The binder covers a largely helical surface on a helix-turn-helix transcriptional regulator from Priestia, along with the loop at the target's N-terminus. It is a nanobody that makes contact mainly through its CDR3 loop.

Target sequence: MKEFKLRGKVVRMARILKSIKGRELADRTGISYRYLSKIELEERSVSVRNEFKLIREFRELGISEAELLALTLIVNYQKSEVQ

Starting nanobody: QVQLVESGGGLVQAGDSLRLSCAASGRTFSINVMAWFRQAPGKEREFVAAINRSGGTTYYADSVRGRFTISKDNAKNTVNLRMNSLKSEDTAIYYCAASELLLLFRPYYSEGYDYWGQGTQVTVSS

Predicted starting complex, target first:
């Protein structure tokens, strides 16, 4: 089954685009600030549960799932160009 | 604000076909994806199939691909699952699920679905 995964880099990009502080996003999602910081640095992967928490909260903040996917495709394309 | 009611379950023999239906009511205009999950005794609930609002995009678990077909009737707010070539391992309670998200990343996880039906039993005897 084909799927896309929400990258921590995309979480950081989306948050910054909406001028949202990391602690604010952590409070909104219920993800600890420390853990969210590690996610954004891609030192921890985004679990399925946290992915859906983030997607739903970004929607409330005005970033659609389609916009998150567009950012994901851009980030993934840049990685594939290094090959 | 959305209610889902499954129907069409029953007892069949291996190799038989069966059609499940899921009727949605309430604020159905907010629903972007509908899906079927199933749960066998003692096992975790697993993804079976999903279909988007337009009906133009469908998803299938590898274990059912080629045997099951998901479709929807937008005029009736119903989603159907036609199950062909049934096997004993298809025995499970089948649940209809719906999401207000587009599920563009991954439609395969229960965490993405907001509404659930009560389930309908499918039993396949060998």
């Amino acid at each position: 089954m084909k799927e896309f995964k929400l990258r921590g880099k995309v979480v950081r990009m989306a948050r910054i685009l909406k001028s949202i502080k990391g602690r604010e996003l952590a409070d909104r999602t219920g993800i600890s600030y420390r853990y969210l910081s590690k996610i954004e640095l891609e030192e921890r992967s985004v679990s399925v549960r946290n992915e859906f928490k983030l997607i739903r909260e970004f929607r409330e903040l005005g970033i659609s799932e389609a916009e998150l996917l567009a950012l994901t495709l851009i980030v993934n394309y840049q990685k594939s160009e290094v090959q | 604000q959305v209610q889902l009611v499954e129907s069409g379950g029953g007892l069949v023999q291996a190799g038989d076909s069966l059609r499940l239906s899921c009727a949605a009511s309430g604020r159905t205009f907010s629903i972007n994806v509908m899906a079927w999950f199933r749960q066998a005794p003692g096992k975790e609930r697993e993804f079976v199939a999903a279909i988007n609002r337009s009906g133009g995009t469908t998803y299938y678990a590898d274990s059912v691909r080629g045997r099951f077909t998901i479709s929807k009737d937008n005029a009736k707010n119903t989603v159907n699952l036609r199950m062909n070539s049934l096997k004993s391992e298809d025995t499970a309670i089948y649940y209809c699920a719906a999401s207000e998200l587009l599920l563009l990343f991954r439609p395969y996880y229960s965490e993405g679905y907001d509404y659930w039906g009560q389930g309908t039993q499918v039993t396949v005897s060998s």

All structures and binding outcomes here are computed, and none has been tested experimentally. Numbering runs sequentially along each chain, without an antibody scheme. Every mutation is in the binder, and each mutant is compared with the parent, the best design so far.

## Mutant 1

Does Tyr109→Gly + Tyr113→Phe make a better binder? Tyr109 rests against target Val48, while Tyr113 only grazes target Arg56.

Prediction: No, a worse one. Gly109 has no lasting contact and Phe113 still grazes Arg56. Losing the ring over Val48 is the likelier cause.

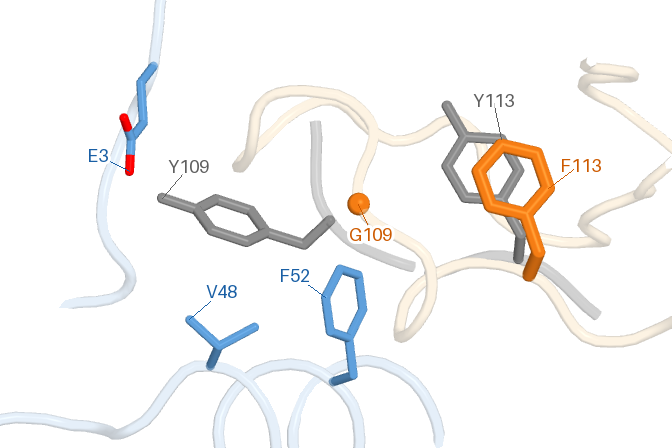
Tyr109→Gly + Tyr113→Phe near target Glu3, Val48 and Phe52, with old side chains gray, new ones orange and target residues blue. These views use one predicted model apiece and draw its polar contacts as dashes; the text goes by what most predictions agree on, which may be fewer bonds.

## Mutant 2

Does the Leu102→Gly mutant lose affinity? Leu102 makes a backbone hydrogen bond to target Glu65.

Prediction: Yes, a great deal. That bond survives, but binder Leu104 leaves target Ala66 and Leu69, and binder Phe105 loses its backbone bond to target Phe4. Glycine may make the loop too flexible.

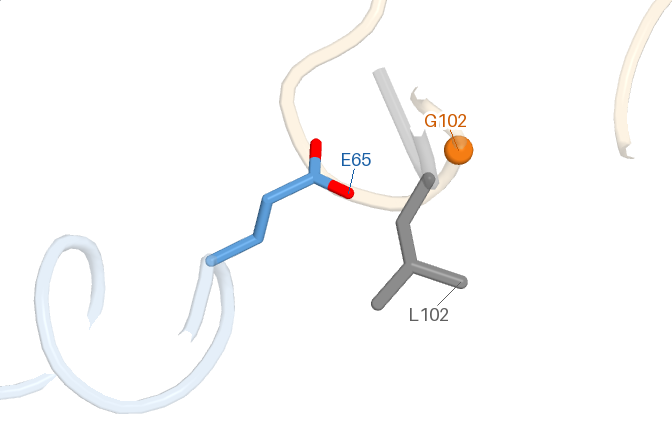
Leu102→Gly beside target Glu65.

## Mutant 3

What happens to binding with Leu101→Pro + Leu102→Val? Leu101 lies against target Phe52, Ile55, Arg56 and Arg59, and Leu102 bonds to Glu65.

Prediction: It probably deteriorates sharply. No reliable binding arrangement emerges. Proline and β-branched valine both restrict the backbone, so either could distort the loop.

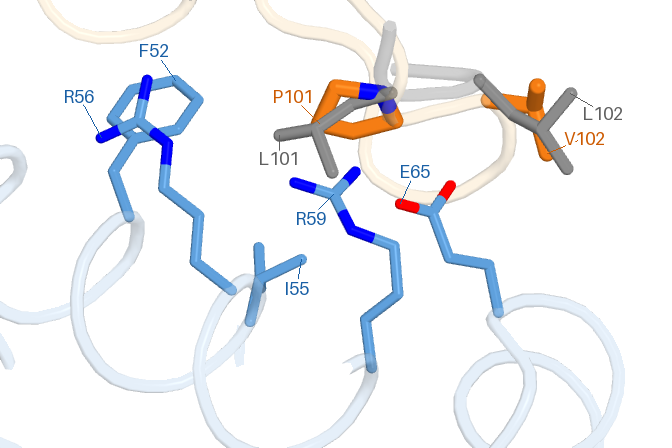
Leu101→Pro + Leu102→Val with target Phe52, Ile55, Arg56, Arg59 and Glu65.

## Mutant 4

Would Leu104→Tyr strengthen the grip? Leu104 touches target Glu65, Ala66 and Leu69, and its backbone bonds to Glu65.

Prediction: Yes, it strengthens binding. Tyrosine keeps that packing without the hydrogen bond, and the backbone pairing with target Phe4 shifts from binder Phe105 to Arg106. The broader ring may cover this helical patch better. This mutant becomes the parent.

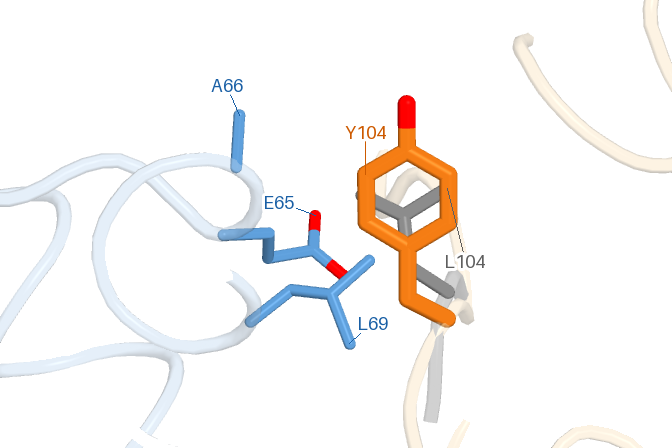
Leu104→Tyr against target Glu65, Ala66 and Leu69.

## Mutant 5

Does Leu101→Phe + Asp114→Glu favour or disfavour binding? Leu101 nestles among target Phe52, Ile55, Arg56, Arg59 and Glu65, and Asp114 forms a salt bridge with Arg56.

Prediction: It strongly disfavours binding. Phe101 misses Arg59, Glu114 loses the bridge, and binder Arg106 loses its bond to target Phe4. Both replacements may be too large.

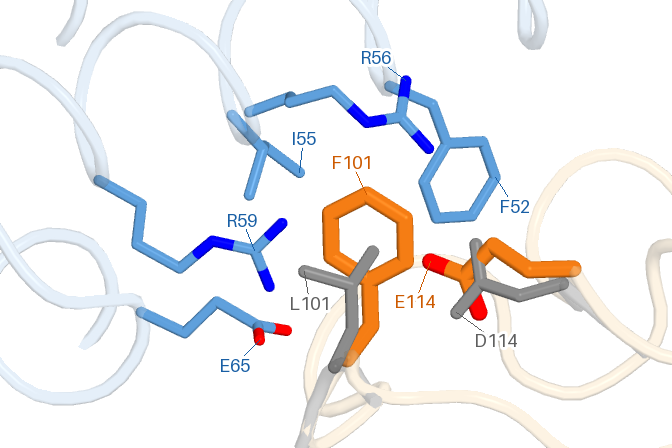
Leu101→Phe + Asp114→Glu with target Phe52, Ile55, Arg56, Arg59 and Glu65.

## Mutant 6

Does Thr58→Val + Gly112→Lys improve the binder? Thr58, in CDR2, brushes target Met1, and Gly112 brushes target Phe52 and Arg56.

Prediction: No, it binds less well. Val58 has no stable contact. Lys112 engages Phe52 and Arg56, but binder Leu103 loses Phe52 and Glu65, perhaps crowded out by the lysine.

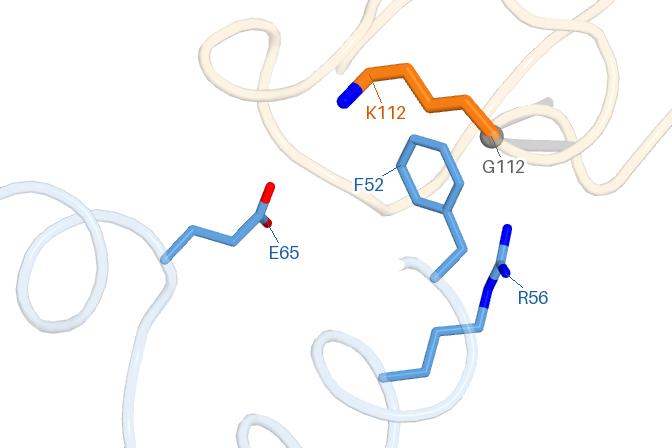
Gly112→Lys near target Phe52, Arg56 and Glu65.

## Mutant 7

Does Arg106→Phe + Gly112→Trp cost affinity? Arg106 forms salt bridges with target Glu3 and Glu51, bonds to Phe4's backbone and touches Lys5 and Phe52. Gly112 makes little contact.

Prediction: Yes, heavily. The model cannot place this binder with confidence. Lost charge pairing, tryptophan's bulk or both could be responsible.

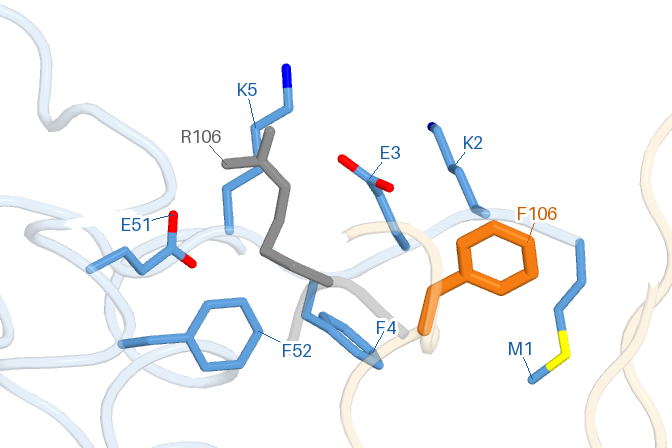
Arg106→Phe, overlaid on the parent's pose, near target Glu3, Phe4, Lys5, Glu51 and Phe52.

## Mutant 8

How does binding respond to Leu101→Ala + Phe105→Tyr? Leu101 covers the patch around target Ile55. Phe105 sits among target Phe4, Lys5, Leu6, Ile55, Leu68, Leu69 and Thr72.

Prediction: It probably falls steeply. No dependable complex is found. Alanine may leave a gap, and tyrosine may push a hydroxyl into a mostly nonpolar pocket.

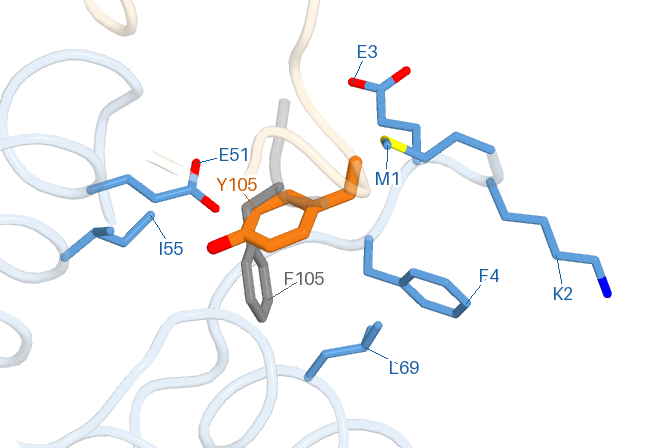
Phe105→Tyr with target residues including Phe4, Ile55 and Leu69.

## Mutant 9

Would Glu100→Asp tighten the hold? Glu100 makes a backbone hydrogen bond to target Arg59.

Prediction: No, binding stays roughly where it was. Asp100 forms a salt bridge with Arg59 instead, apparently an even trade. The parent is unchanged.

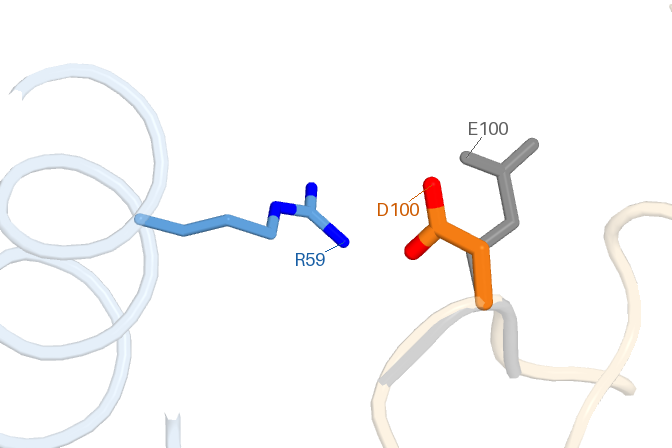
Glu100→Asp beside target Arg59.

## Mutant 10

Does Phe105→Glu + Glu111→Asp help or hinder binding? Phe105 fills the nonpolar pocket, while Glu111 touches target Val48 and Phe52 and bonds to Arg56.

Prediction: It hinders binding greatly. Glu105 leaves the pocket for target Met1. Asp111 gains a salt bridge with target Arg49, which probably cannot repay the loss of the buried ring.

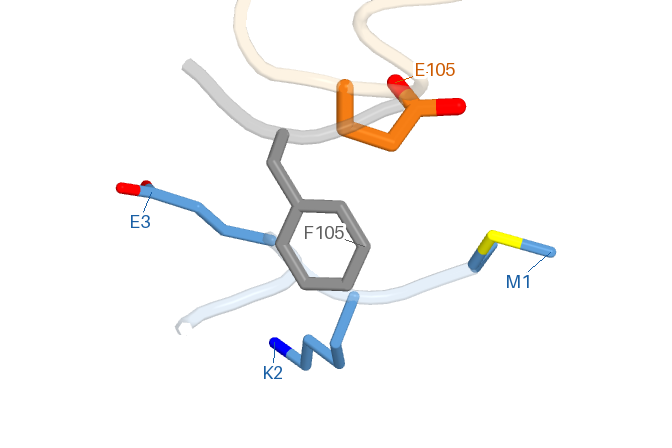
Phe105→Glu near target Met1, Lys2 and Glu3, with the parent overlaid on the new pose.

## Mutant 11

Is the binder better with Leu103→Ser + Tyr109→Phe? Leu103 lies on target Phe52 and bonds through its backbone to Glu65. Tyr109 covers target Val48.

Prediction: No, it is much worse. Phe109 keeps Val48 and adds Phe52, but Ser103 merely skims target Glu3, and binder Tyr104 and Phe105 lose some packing. The small, polar serine is the likelier cause.

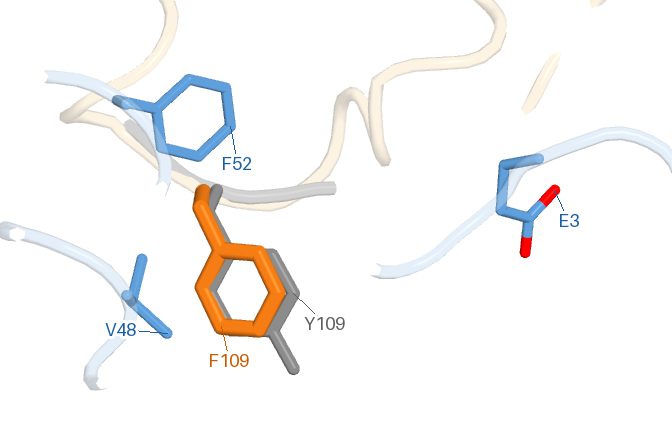
Tyr109→Phe with target Glu3, Val48 and Phe52.

## Mutant 12

Does the Tyr59→Leu + Glu100→Asp mutant lose affinity? Binder Tyr59, in CDR2, touches target Met1, and Glu100 bonds to target Arg59.

Prediction: No, it gains affinity. Asp100 bridges to both Arg56 and Arg59, while Leu59 has no persistent contact. Asp100 alone made no difference, so Leu59 seems to contribute, though its contacts do not show how. Both mutations are carried forward.

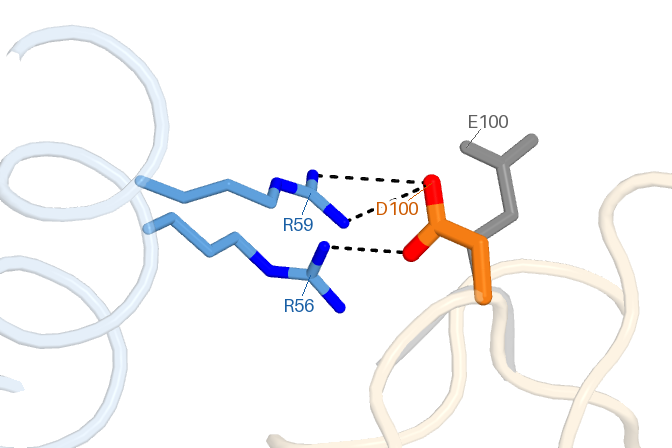
Glu100→Asp with target Arg56 and Arg59.

## Mutant 13

What does Leu101→Met do to binding? In this parent, Leu101 contacts target Phe52, Ile55, Arg56 and Glu65.

Prediction: Binding probably deteriorates. Methionine misses Ile55, and binder Gly112 loses its backbone bond to Arg56. Leucine's particular shape seems to matter, beyond being hydrophobic.

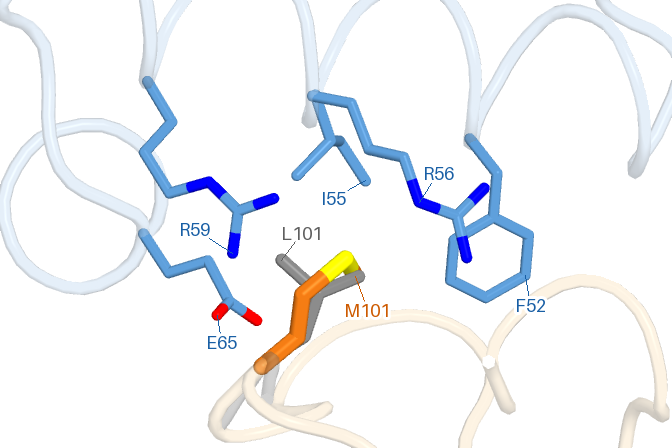
Leu101→Met among target Phe52, Ile55, Arg56, Arg59 and Glu65.

## Mutant 14

Would Gly55→Asp + Tyr108→Lys strengthen the grip? Binder Gly55, in CDR2, makes no regular contact, and Tyr108 leans on target Met1 and Glu3.

Prediction: Yes, it would. Asp55 stays clear of the target, and Lys108 hardly reaches Glu3. Binder Tyr104 gains a backbone bond to target Phe4 and Pro107 settles against Glu3, although Arg106 loses its Glu3 bridge. The loop may seat better, but neither mutation can be credited alone. This is the new parent.

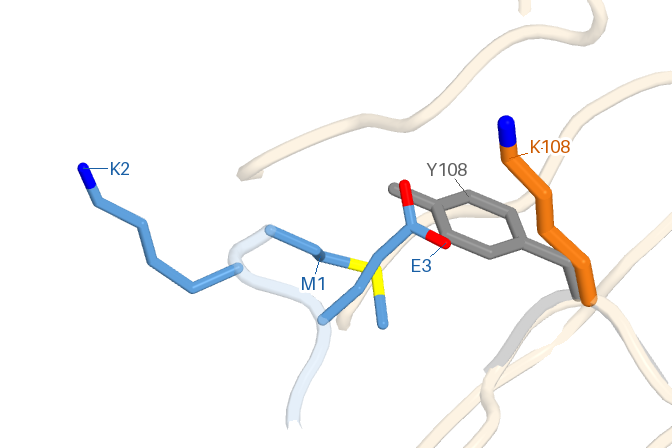
Tyr108→Lys near target Met1, Lys2 and Glu3.

## Mutant 15

Does Leu101→Ile + Leu102→Val favour or disfavour binding? Leu101 contacts target Phe52, Ile55, Arg56 and Glu65. Leu102 both touches and bonds to Glu65.

Prediction: It strongly disfavours binding. Ile101 misses Ile55, and Val102 keeps only the backbone bond. Branching next to the backbone may suit this stretch poorly.

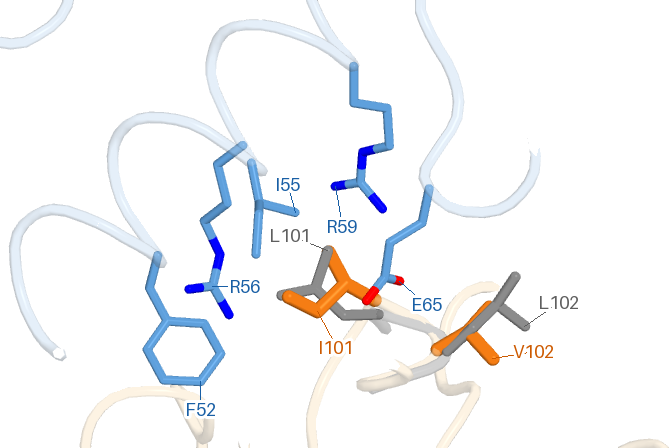
Leu101→Ile + Leu102→Val with target Phe52, Ile55, Arg56, Arg59 and Glu65.

## Mutant 16

Does Arg106→Glu make a better binder? Arg106 bridges to target Glu51, bonds to Phe4's backbone and touches Val48, Phe52 and the like-charged Lys5.

Prediction: No, a far worse one. No trustworthy pose remains. Repulsion from Glu51 probably outweighs any attraction to Lys5.

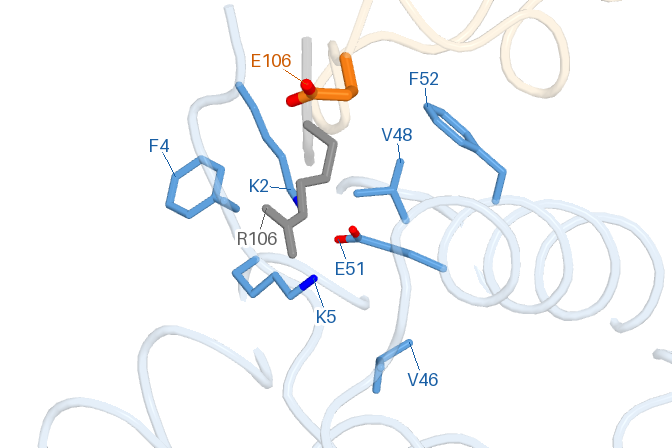
Arg106→Glu near target Phe4, Lys5, Val48, Glu51 and Phe52.

## What this target wants

The best design is mutant 14, which carries Gly55→Asp + Tyr59→Leu + Glu100→Asp + Leu104→Tyr + Tyr108→Lys. It is predicted to bind far better than the start, with a confidently modelled interface in which CDR2, including Leu59, meets target Met1.

Final nanobody: QVQLVESGGGLVQAGDSLRLSCAASGRTFSINVMAWFRQAPGKEREFVAAINRSDGTTLYADSVRGRFTISKDNAKNTVNLRMNSLKSEDTAIYYCAASDLLLYFRPKYSEGYDYWGQGTQVTVSS

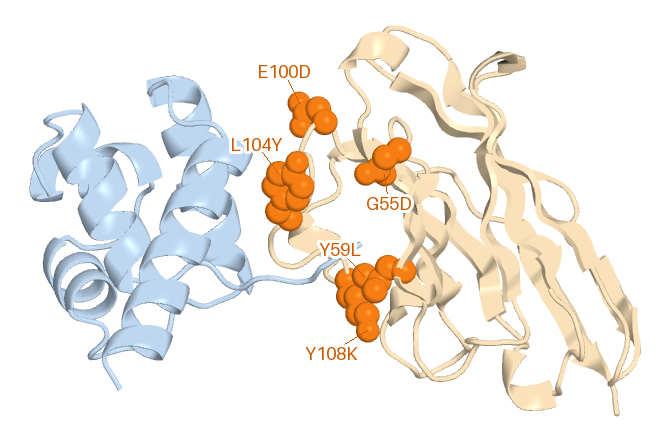
The final complex, with the target pale blue, the binder pale orange and side chains that differ from the start as orange spheres.

The predictions favour a hydrophobic CDR3 core: leucines at binder positions 101 to 103 along target Phe52, Ile55 and Glu65, tyrosine at 104 over Ala66 and Leu69, and phenylalanine at 105 in the pocket lined by Phe4, Leu6, Ile55 and Leu68. Around this core they favour complementary charges, with binder Arg106 facing target Glu51, and Asp100 and Asp114 facing target Arg59 and Arg56. A ring at 109 over target Val48 also appears useful.

They argue against replacing Leu101 even with a similar side chain, putting glycine at 102 or reversing the charge at 106. On the weaker evidence of paired mutations, they also discourage polar groups at 103 and 105 and large side chains at 112.